A nanobody against human gamma-glutamylcyclotransferase

The starting design was a nanobody (VHH) that sat against a largely strand-built face of human gamma-glutamylcyclotransferase, using its CDR loops and part of its framework. All structures and binding outcomes described here were computed, not measured.

Target sequence: MANSGCKDVTGPDEESFLYFAYGSNLLTERIHLRNPSAAFFCVARLQDFKLDFGNSQGKTSQTWHGGIATIFQSPGDEVWGVVWKMNKSNLNSLDEQEGVKSGMYVVIEVKVATQEGKEITCRSYLMTNYESAPPSPQYKKIICMGAKENGLPLEYQEKLKAIEPNDYTGKVSEEIEDIIKKGETQTL

Starting nanobody: DVQLVESGGGLVQAGGSLRLSCAASGFTFSSSAMYWGRQAPGKGREWVSGIFTTDGIRAYASSVKGRFTISRDNAKNTLYLQMNNLKPEDTALYYCARRPRRGGSLSGYYWGQGTQVTVSS

In silico complex, binder last:
């Protein structure tokens, strides 16, 4: 009855921060590849933003072979994502993973709403200089798997599934290919 | 029709401060994400800072975070950049920009004429 839709963990404290993910880090096994201590906090919505995909600084991702996720201000639209509780000791590592020094992504602080309507402040990332480009099939699949696994709204999951991927037919890393195989053999 | 006019540049010693202003007209300022960019001599234009309409969300390039503060006054259609602890490498022509309605490359932004900031050591 009083299930808030957030995990039964305490909110951020002096030693942690909240990270709002809307791309490949929607999937627990994916975020854990480089952030093994990331703890699920809740599902949340970012109002007046829209999901897009692109090549940051005109460069196609060497990891994904397609556009990678970003968000842009779009009144009336919304982006759903997962909030992860992260140790503050991992903050610089997360920024490095997001390429903040090279300008691949920039850091933003966003206010997101939990499914219960509570507003929480999170660190997140977006691209300020990109060319729109479709994601690879593998990138899209990881995003859809994460949205299903962590229970993003079904209508939003259908929007993600409707995204047209590019025609990349090669492989991504073995780690990612293994994650995709596991998801295809499970009921999740 | 879009006009962006920067002011407040000048010569300043390292460690000093300047405040830039950008007067905007020809569009609905309060509903637009606004940016500052800069171009040092012989270099390409780089993004410096941005301010979004939702809840005053702000973002900074890592080279200026903690030293620069972006702000806006929607009643005056004015964007500001407070620059503290200036370094010689901050020497550049500073531009304000209206972000496109969708995200995109820097070539798709509307840029002002710029105001020169020169930091002497």
């Amino acid at each position: 009855m009083a299930n808030s839709g957030c995990k039964d963990v305490t909110g951020p404290d002096e030693e942690s921060f909240l990270y709002f993910a809307y791309g490949s880090n929607l999937l627990t096994e994916r975020i854990h590849l480089r952030n093994p201590s990331a703890a699920f906090f809740c599902v949340a919505r970012l109002q007046d933003f829209k999901l897009d995909f692109g090549n940051s600084q005109g460069k196609t991702s060497q990891t994904w072979h397609g556009g990678i996720a970003t968000i842009f201000q779009s009144p009336g639209d919304e982006v759903w994502g997962v909030v992860w509780k992260m140790n503050k000791s991992n903050l610089n590592s997360l920024d490095e993973q997001e390429g903040v020094k090279s300008g691949m992504y920039v850091v933003i602080e966003v206010k997101v709403a939990t499914q219960e309507g509570k507003e929480i402040t999170c660190r997140s990332y977006l691209m300020t200089n990109y060319e729109s480009a479709p994601p690879s099939p593998q990138y899209k699949k990881i995003i859809c798997m994460g949205a299903k696994e962590n229970g993003l709204p079904l209508e939003y999951q259908e929007k993600l599934k409707a995204i047209e991927p590019n025609d990349y037919t090669g492989k991504v890393s073995e780690e990612i290919e293994d994650i995709i195989k596991k998801g295809e053999t499970q009921t999740l | 029709d879009v006009q962006l006019v920067e002011s407040g540049g000048g010569l300043v010693q390292a460690g000093g401060s300047l405040r830039l202003s950008c007067a905007a007209s020809g569009f609905t300022f309060s509903s637009s994400a606004m940016y500052w960019g800069r171009q040092a001599p012989g270099k390409g234009r780089e993004w410096v800072s941005g301010i979004f309409t939702t809840d005053g969300i702000r973002a900074y390039a890592s080279s200026v975070k903690g030293r620069f503060t972006i702000s806006r006054d929607n009643a005056k259609n004015t964007l500001y950049l407070q620059m503290n602890n200036l370094k010689p490498e901050d020497t550049a022509l500073y531009y304000c920009a209206r972000r496109p309605r969708r995200g995109g490359s820097l070539s798709g932004y509307y840029w002002g004429q710029g105001t020169q900031v020169t930091v002497s050591s």

Residues are numbered sequentially along each chain, not by an antibody scheme. Nanobody S31 in CDR1 and T53 in CDR2 hydrogen-bonded to target Q73. Framework W47 lay against target V106 and T128, while in CDR2, F52 met target L126 and I57 met target F49 and I108. CDR3 relied heavily on its backbone, with G104 and S105 bonded to the backbone of target Y130. Nanobody D55, K65 and R102 sat near like charges, target E119, R123 and K50 respectively.

Round 1 changed CDR2 with F52L and A59F and gave a large predicted loss against the starting parent. F52 had rested on target L126, and A59 had only grazed target V106, V107 and I108. The variant could not be placed reliably. Removing one aromatic ring may have left a gap, or adding the other may have crowded the target strand.

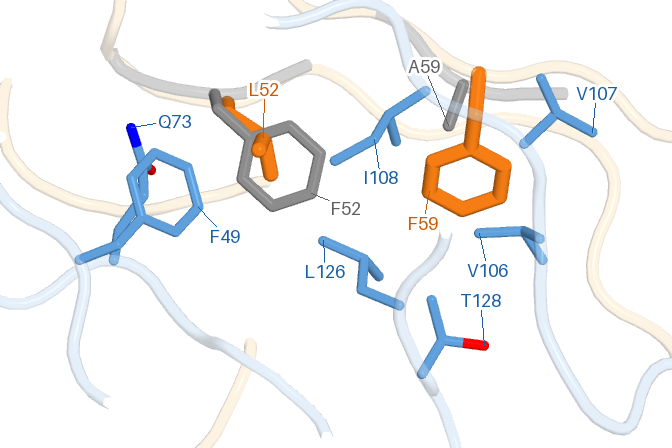
F52L and A59F with target V106, I108 and L126, showing old side chains in gray, new ones in orange and target residues in blue. Only one of the repeated predictions is pictured each time, with dashes for its possible hydrogen bonds; the text counts only contacts that most of the models share.

Round 2 paired F52Q with R101V, and the predicted loss was again large. Glutamine put a polar amide where the ring had covered target L126, while valine replaced a CDR3 arginine that brushed target F72 and Q73. No dependable pose emerged. Both replacements of F52 were consistent with a need for an aromatic side chain, though neither was tested alone.

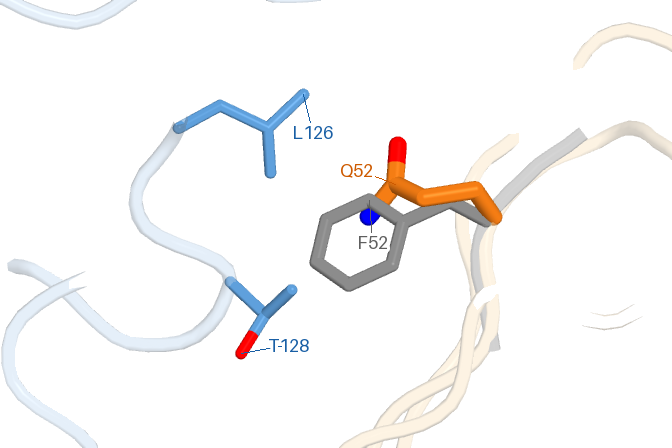
F52Q with target L126 and T128, the old binder laid onto the new pose.

In round 3, A59V and L106Y produced a large predicted loss. In CDR3, L106 had leaned on target N129 and hydrogen-bonded to it through its backbone, whereas A59 had made little contact. Both changes added bulk, but the resulting placement was too uncertain to show whether either caused crowding.

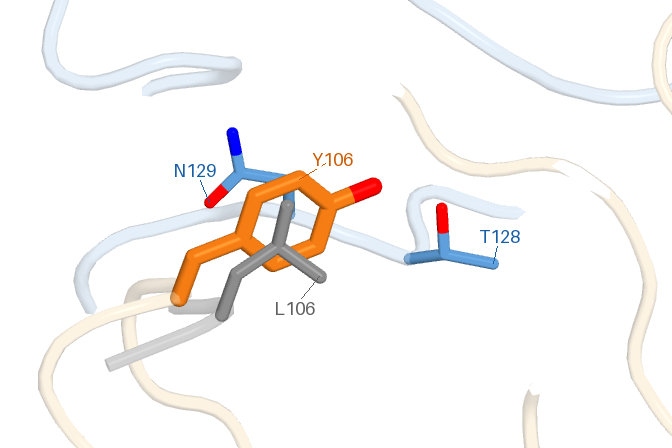
L106Y with target T128 and N129.

Round 4, S32T in CDR1 and S107G in CDR3, brought a slight predicted gain, and this design became the parent. Neither position held a steady target contact before or after. Elsewhere, nanobody R102 formed a salt bridge with target D52, and I57 came away from target F49. Any benefit was presumably indirect, perhaps through a small adjustment of the loops.

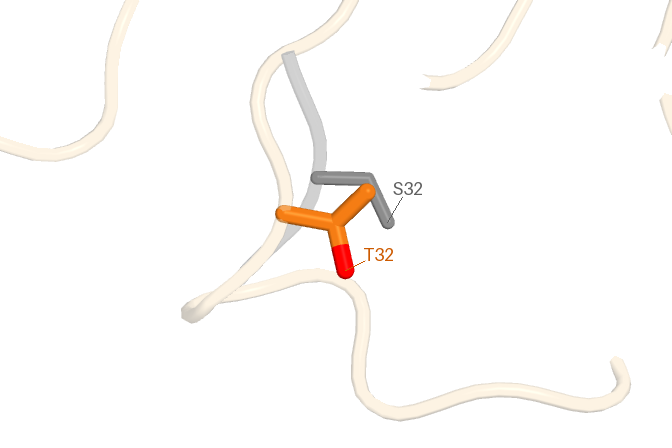
S32T, with no target residue close enough to be drawn.

Round 5 introduced L106P and Y109L into CDR3, for a large predicted loss. The parent's L106 had bonded to target N129, and its Y109 to the backbone of target T128. Proline restricts the backbone and leucine lacks tyrosine's hydroxyl, but without a reliable pose neither difference could be tied to the result.

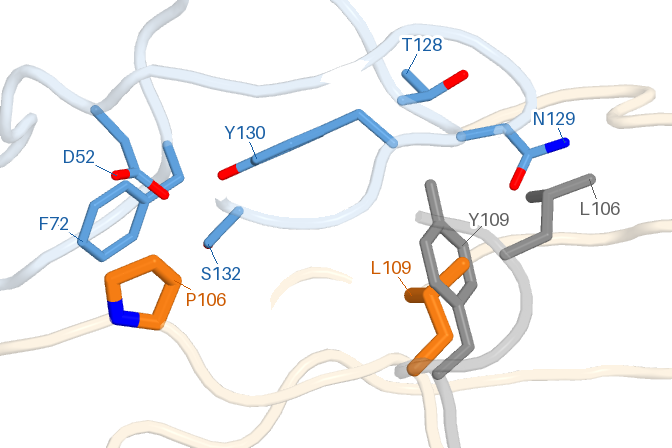
L106P and Y109L with target T128, N129 and Y130, the old binder overlaid on the new pose.

Round 6 combined T53N, D55R, G103Y and G104L. A large predicted loss followed, and the binding position became uncertain. Arginine at 55 might have suited nearby target E119, but the other changes altered T53, which held target Q73, and the glycines beside target Y130. Large side chains may have obstructed the close approach that backbone pairing requires.

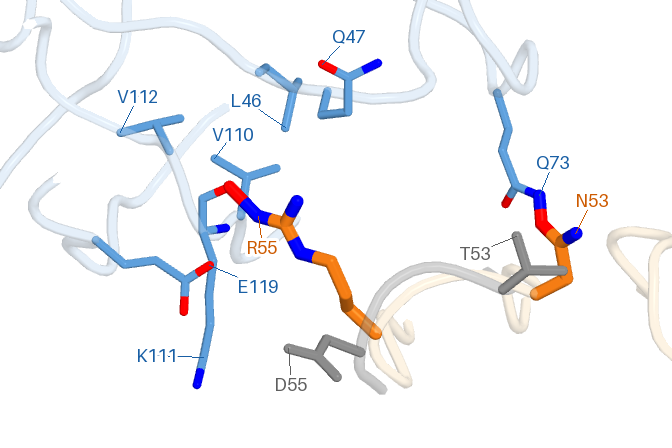
D55R and T53N with target Q73, K111 and E119.

With T54P, G103S, G104P and L106P, round 7 gave a large predicted loss. T54 had only skimmed target D48, and G103 had lightly touched target D52, Y130 and S132. G104 and L106 had made backbone hydrogen bonds. The new contacts were unresolved, although a rigid proline at 104, with no amide hydrogen, could have disturbed the pairing with target Y130.

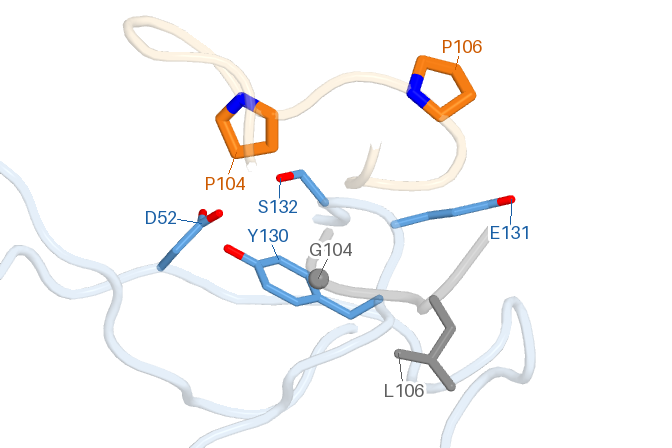
G104P and L106P with target D52, Y130 and S132, the old binder superimposed on the new pose.

Round 8 tried just T54P and L106P, and the predicted loss remained large. No well-defined arrangement replaced the parent's contacts with target D48 and N129. Keeping the glycines at 103 and 104 was therefore not enough to accommodate this pair of prolines in the parent.

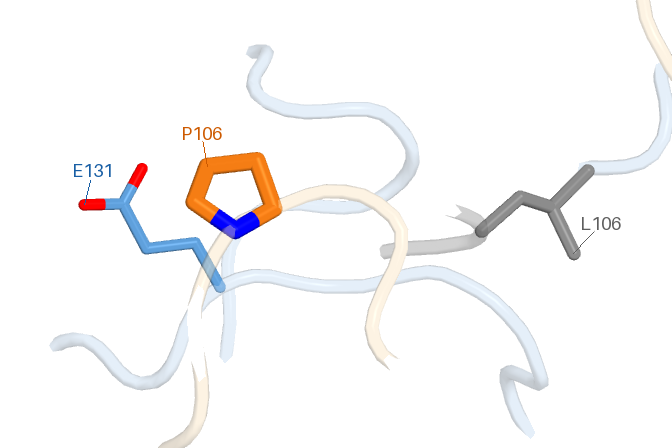
L106P with target E131, the old binder laid onto the new pose.

Round 9 made T54P, R102D, G103S and L106P, also a large predicted loss with no trustworthy pose. R102 had paired with target D52 and lain against target F72, so a short, negative aspartate could have turned attraction into repulsion. Its share was unknown, since the prolines had already produced a loss without it.

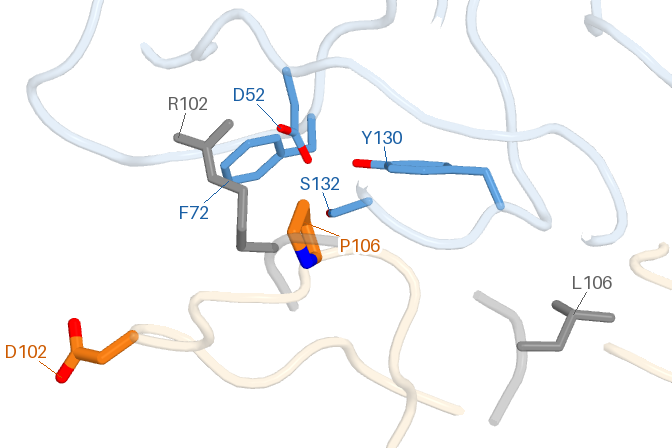
L106P and R102D with target D52 and F72, the old binder overlaid on the new pose.

In round 10, D55G with L106P led to a large predicted loss. Glycine removed the negative charge near target E119, and proline replaced the leucine on target N129. The complex was left poorly defined, so relieving that repulsion was apparently insufficient in this combination.

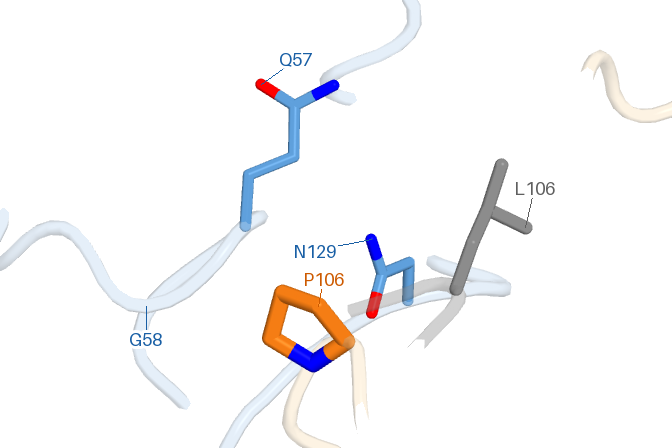
L106P with target Q57, G58 and N129, the old binder superimposed on the new pose.

Round 11 changed CDR3 with R99N and L106H, at a large predicted loss. R99 had made only glancing contact with target Q73, and L106 had rested on target N129. One change removed a positive charge and the other added a polar ring, but no reliable new contacts were available to explain the outcome.

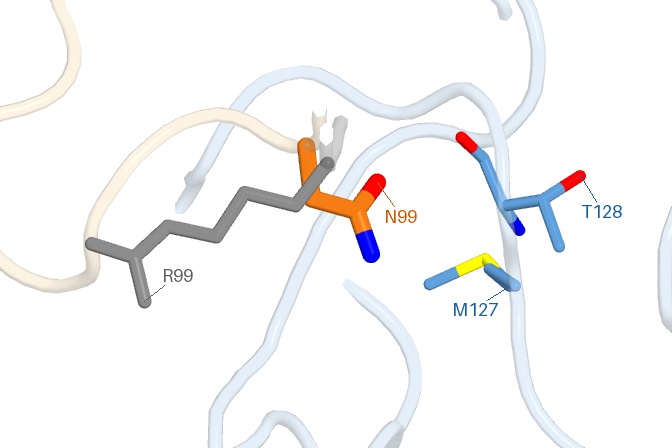
R99N with target M127 and T128, the old binder laid onto the new pose.

Round 12 put D55K and I57F into CDR2 and gave a predicted loss, milder than the earlier ones. In the parent, D55 had been near target E119, and I57 had just reached target E109 and V110. Lysine offered a complementary charge, yet the variant found no convincing placement. Either it or the wider ring at 57 may have fitted poorly.

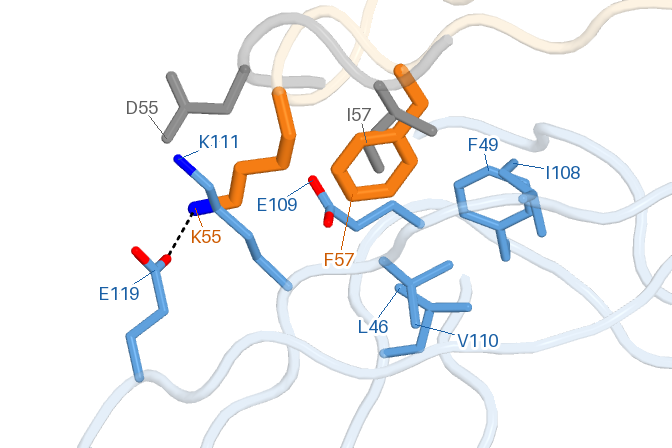
I57F and D55K with target F49, I108, V110 and E119.

For G103V and Y109N in round 13, the predicted loss was large and the pose uncertain. Valine would limit the flexibility of CDR3 beside target Y130, while asparagine may have been too short to reproduce the bond from Y109 to target T128. Every replacement of G103 had accompanied a loss, always alongside other changes.

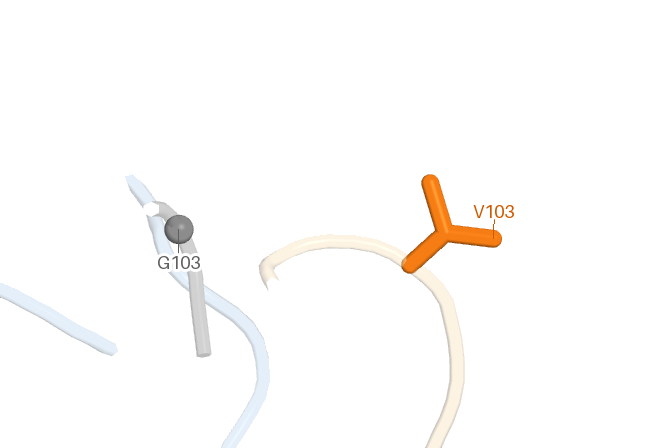
G103V, the old binder overlaid on the new pose, with no target residue close enough to be drawn.

Round 14 combined S31T, T54P, D55Q and L106P, giving a predicted gain and a new parent. S31 had no steady contact in the previous parent, whereas the T31 backbone bonded to target Q73. P54 settled against target D48, which threonine had only skimmed. Q55 exchanged the like-charge approach to target E119 for packing against target K111 and a hydrogen bond to its backbone. P106 gave up the hold on target N129. Elsewhere, I57 returned to target F49, T53 lost its packing on target Q73 while staying hydrogen-bonded, and S105 lost its bond to target Y130.

This design differed from that of round 8 only by S31T and D55Q, so one or both turned the result around. A neutral amide able to reach the target backbone was a plausible contributor, but it was not isolated.

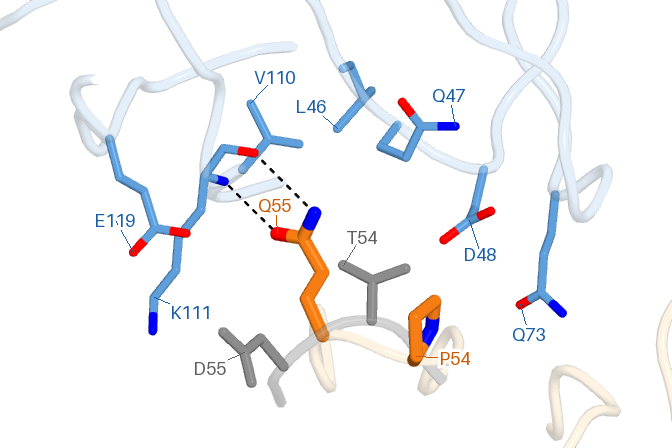
D55Q and T54P with target D48, K111 and E119.

Round 15 applied T53L and Q55K, resulting in a large predicted loss. Leucine removed the hydroxyl available to bond with target Q73, and lysine replaced the amide at target K111. No pose could be assigned with confidence. The result suggested that this stretch of CDR2 depended on well-placed, neutral hydrogen-bonding groups.

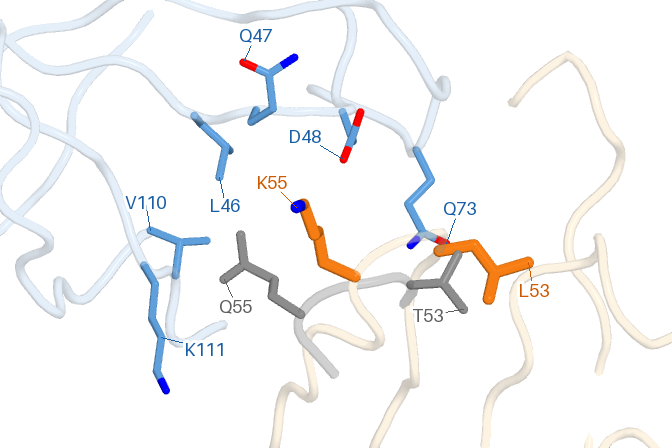
Q55K and T53L with target D48, Q73 and K111.

Round 16 made R58K in CDR2 and Y109L in CDR3, and the predicted gain was large, so both were kept. R58 had grazed target E109, while K58 had no steady partner. Y109 no longer held a steady contact in the parent, and L109 touched target T128 only lightly. These local contacts explained little, but the interface shifted elsewhere. Nanobody A33 came against target Q73, and P106 took over target D52 and F72 from R102, which lost its salt bridge. Y109L and L106P had lost together in round 5, so their effect appeared to depend on the surrounding sequence.

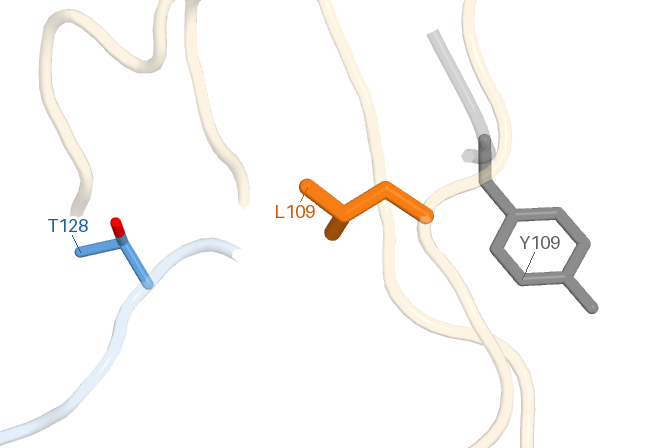
Y109L with target T128.

The round 16 design was the best overall, a large predicted gain over the start with a confidently modelled interface. It carried S31T, S32T, T54P, D55Q, R58K, L106P, S107G and Y109L.

Final nanobody: DVQLVESGGGLVQAGGSLRLSCAASGFTFSTTAMYWGRQAPGKGREWVSGIFTPQGIKAYASSVKGRFTISRDNAKNTLYLQMNNLKPEDTALYYCARRPRRGGSPGGLYWGQGTQVTVSS

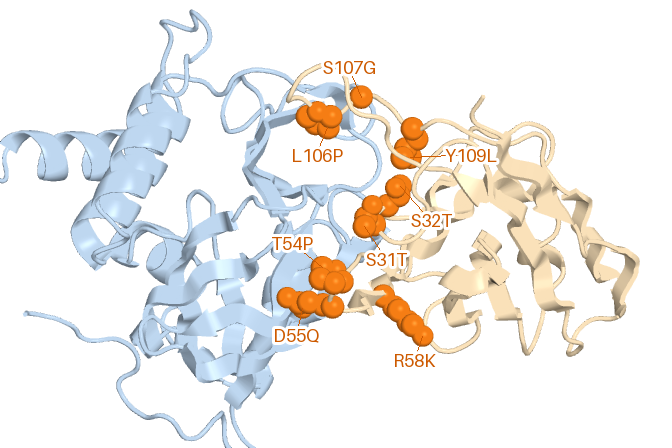
The whole final complex, with the target in pale blue, the binder in pale orange and side chains that differ from the start as orange spheres.

Taken together, the predictions favored a binder that covered the target's hydrophobic strand residues with aromatic and branched side chains: W47 on target V106 and T128, F52 on target F49 and L126, and I57 on target F49, I108 and V110. Around that patch they favored neutral hydrogen bonding, with T53 and the T31 backbone holding target Q73, a small A33 packed against it, and Q55 reaching the backbone of target K111. Compact prolines at 54 and 106 fitted against target D48 and target D52 and F72 respectively, though only in some sequence backgrounds. In CDR3, long arginines completed the interface, R99 bonding to the backbone of target T128 and R101 engaging target F72 and S74.

The predictions disfavored designs with a non-aromatic residue at binder position 52, a replacement for T53, a positive charge at 55, more bulk at 57 or 59, or side chains in place of the glycines at 103 and 104. Each of these came with other changes, so they remained cautions about combinations more than rules for single positions.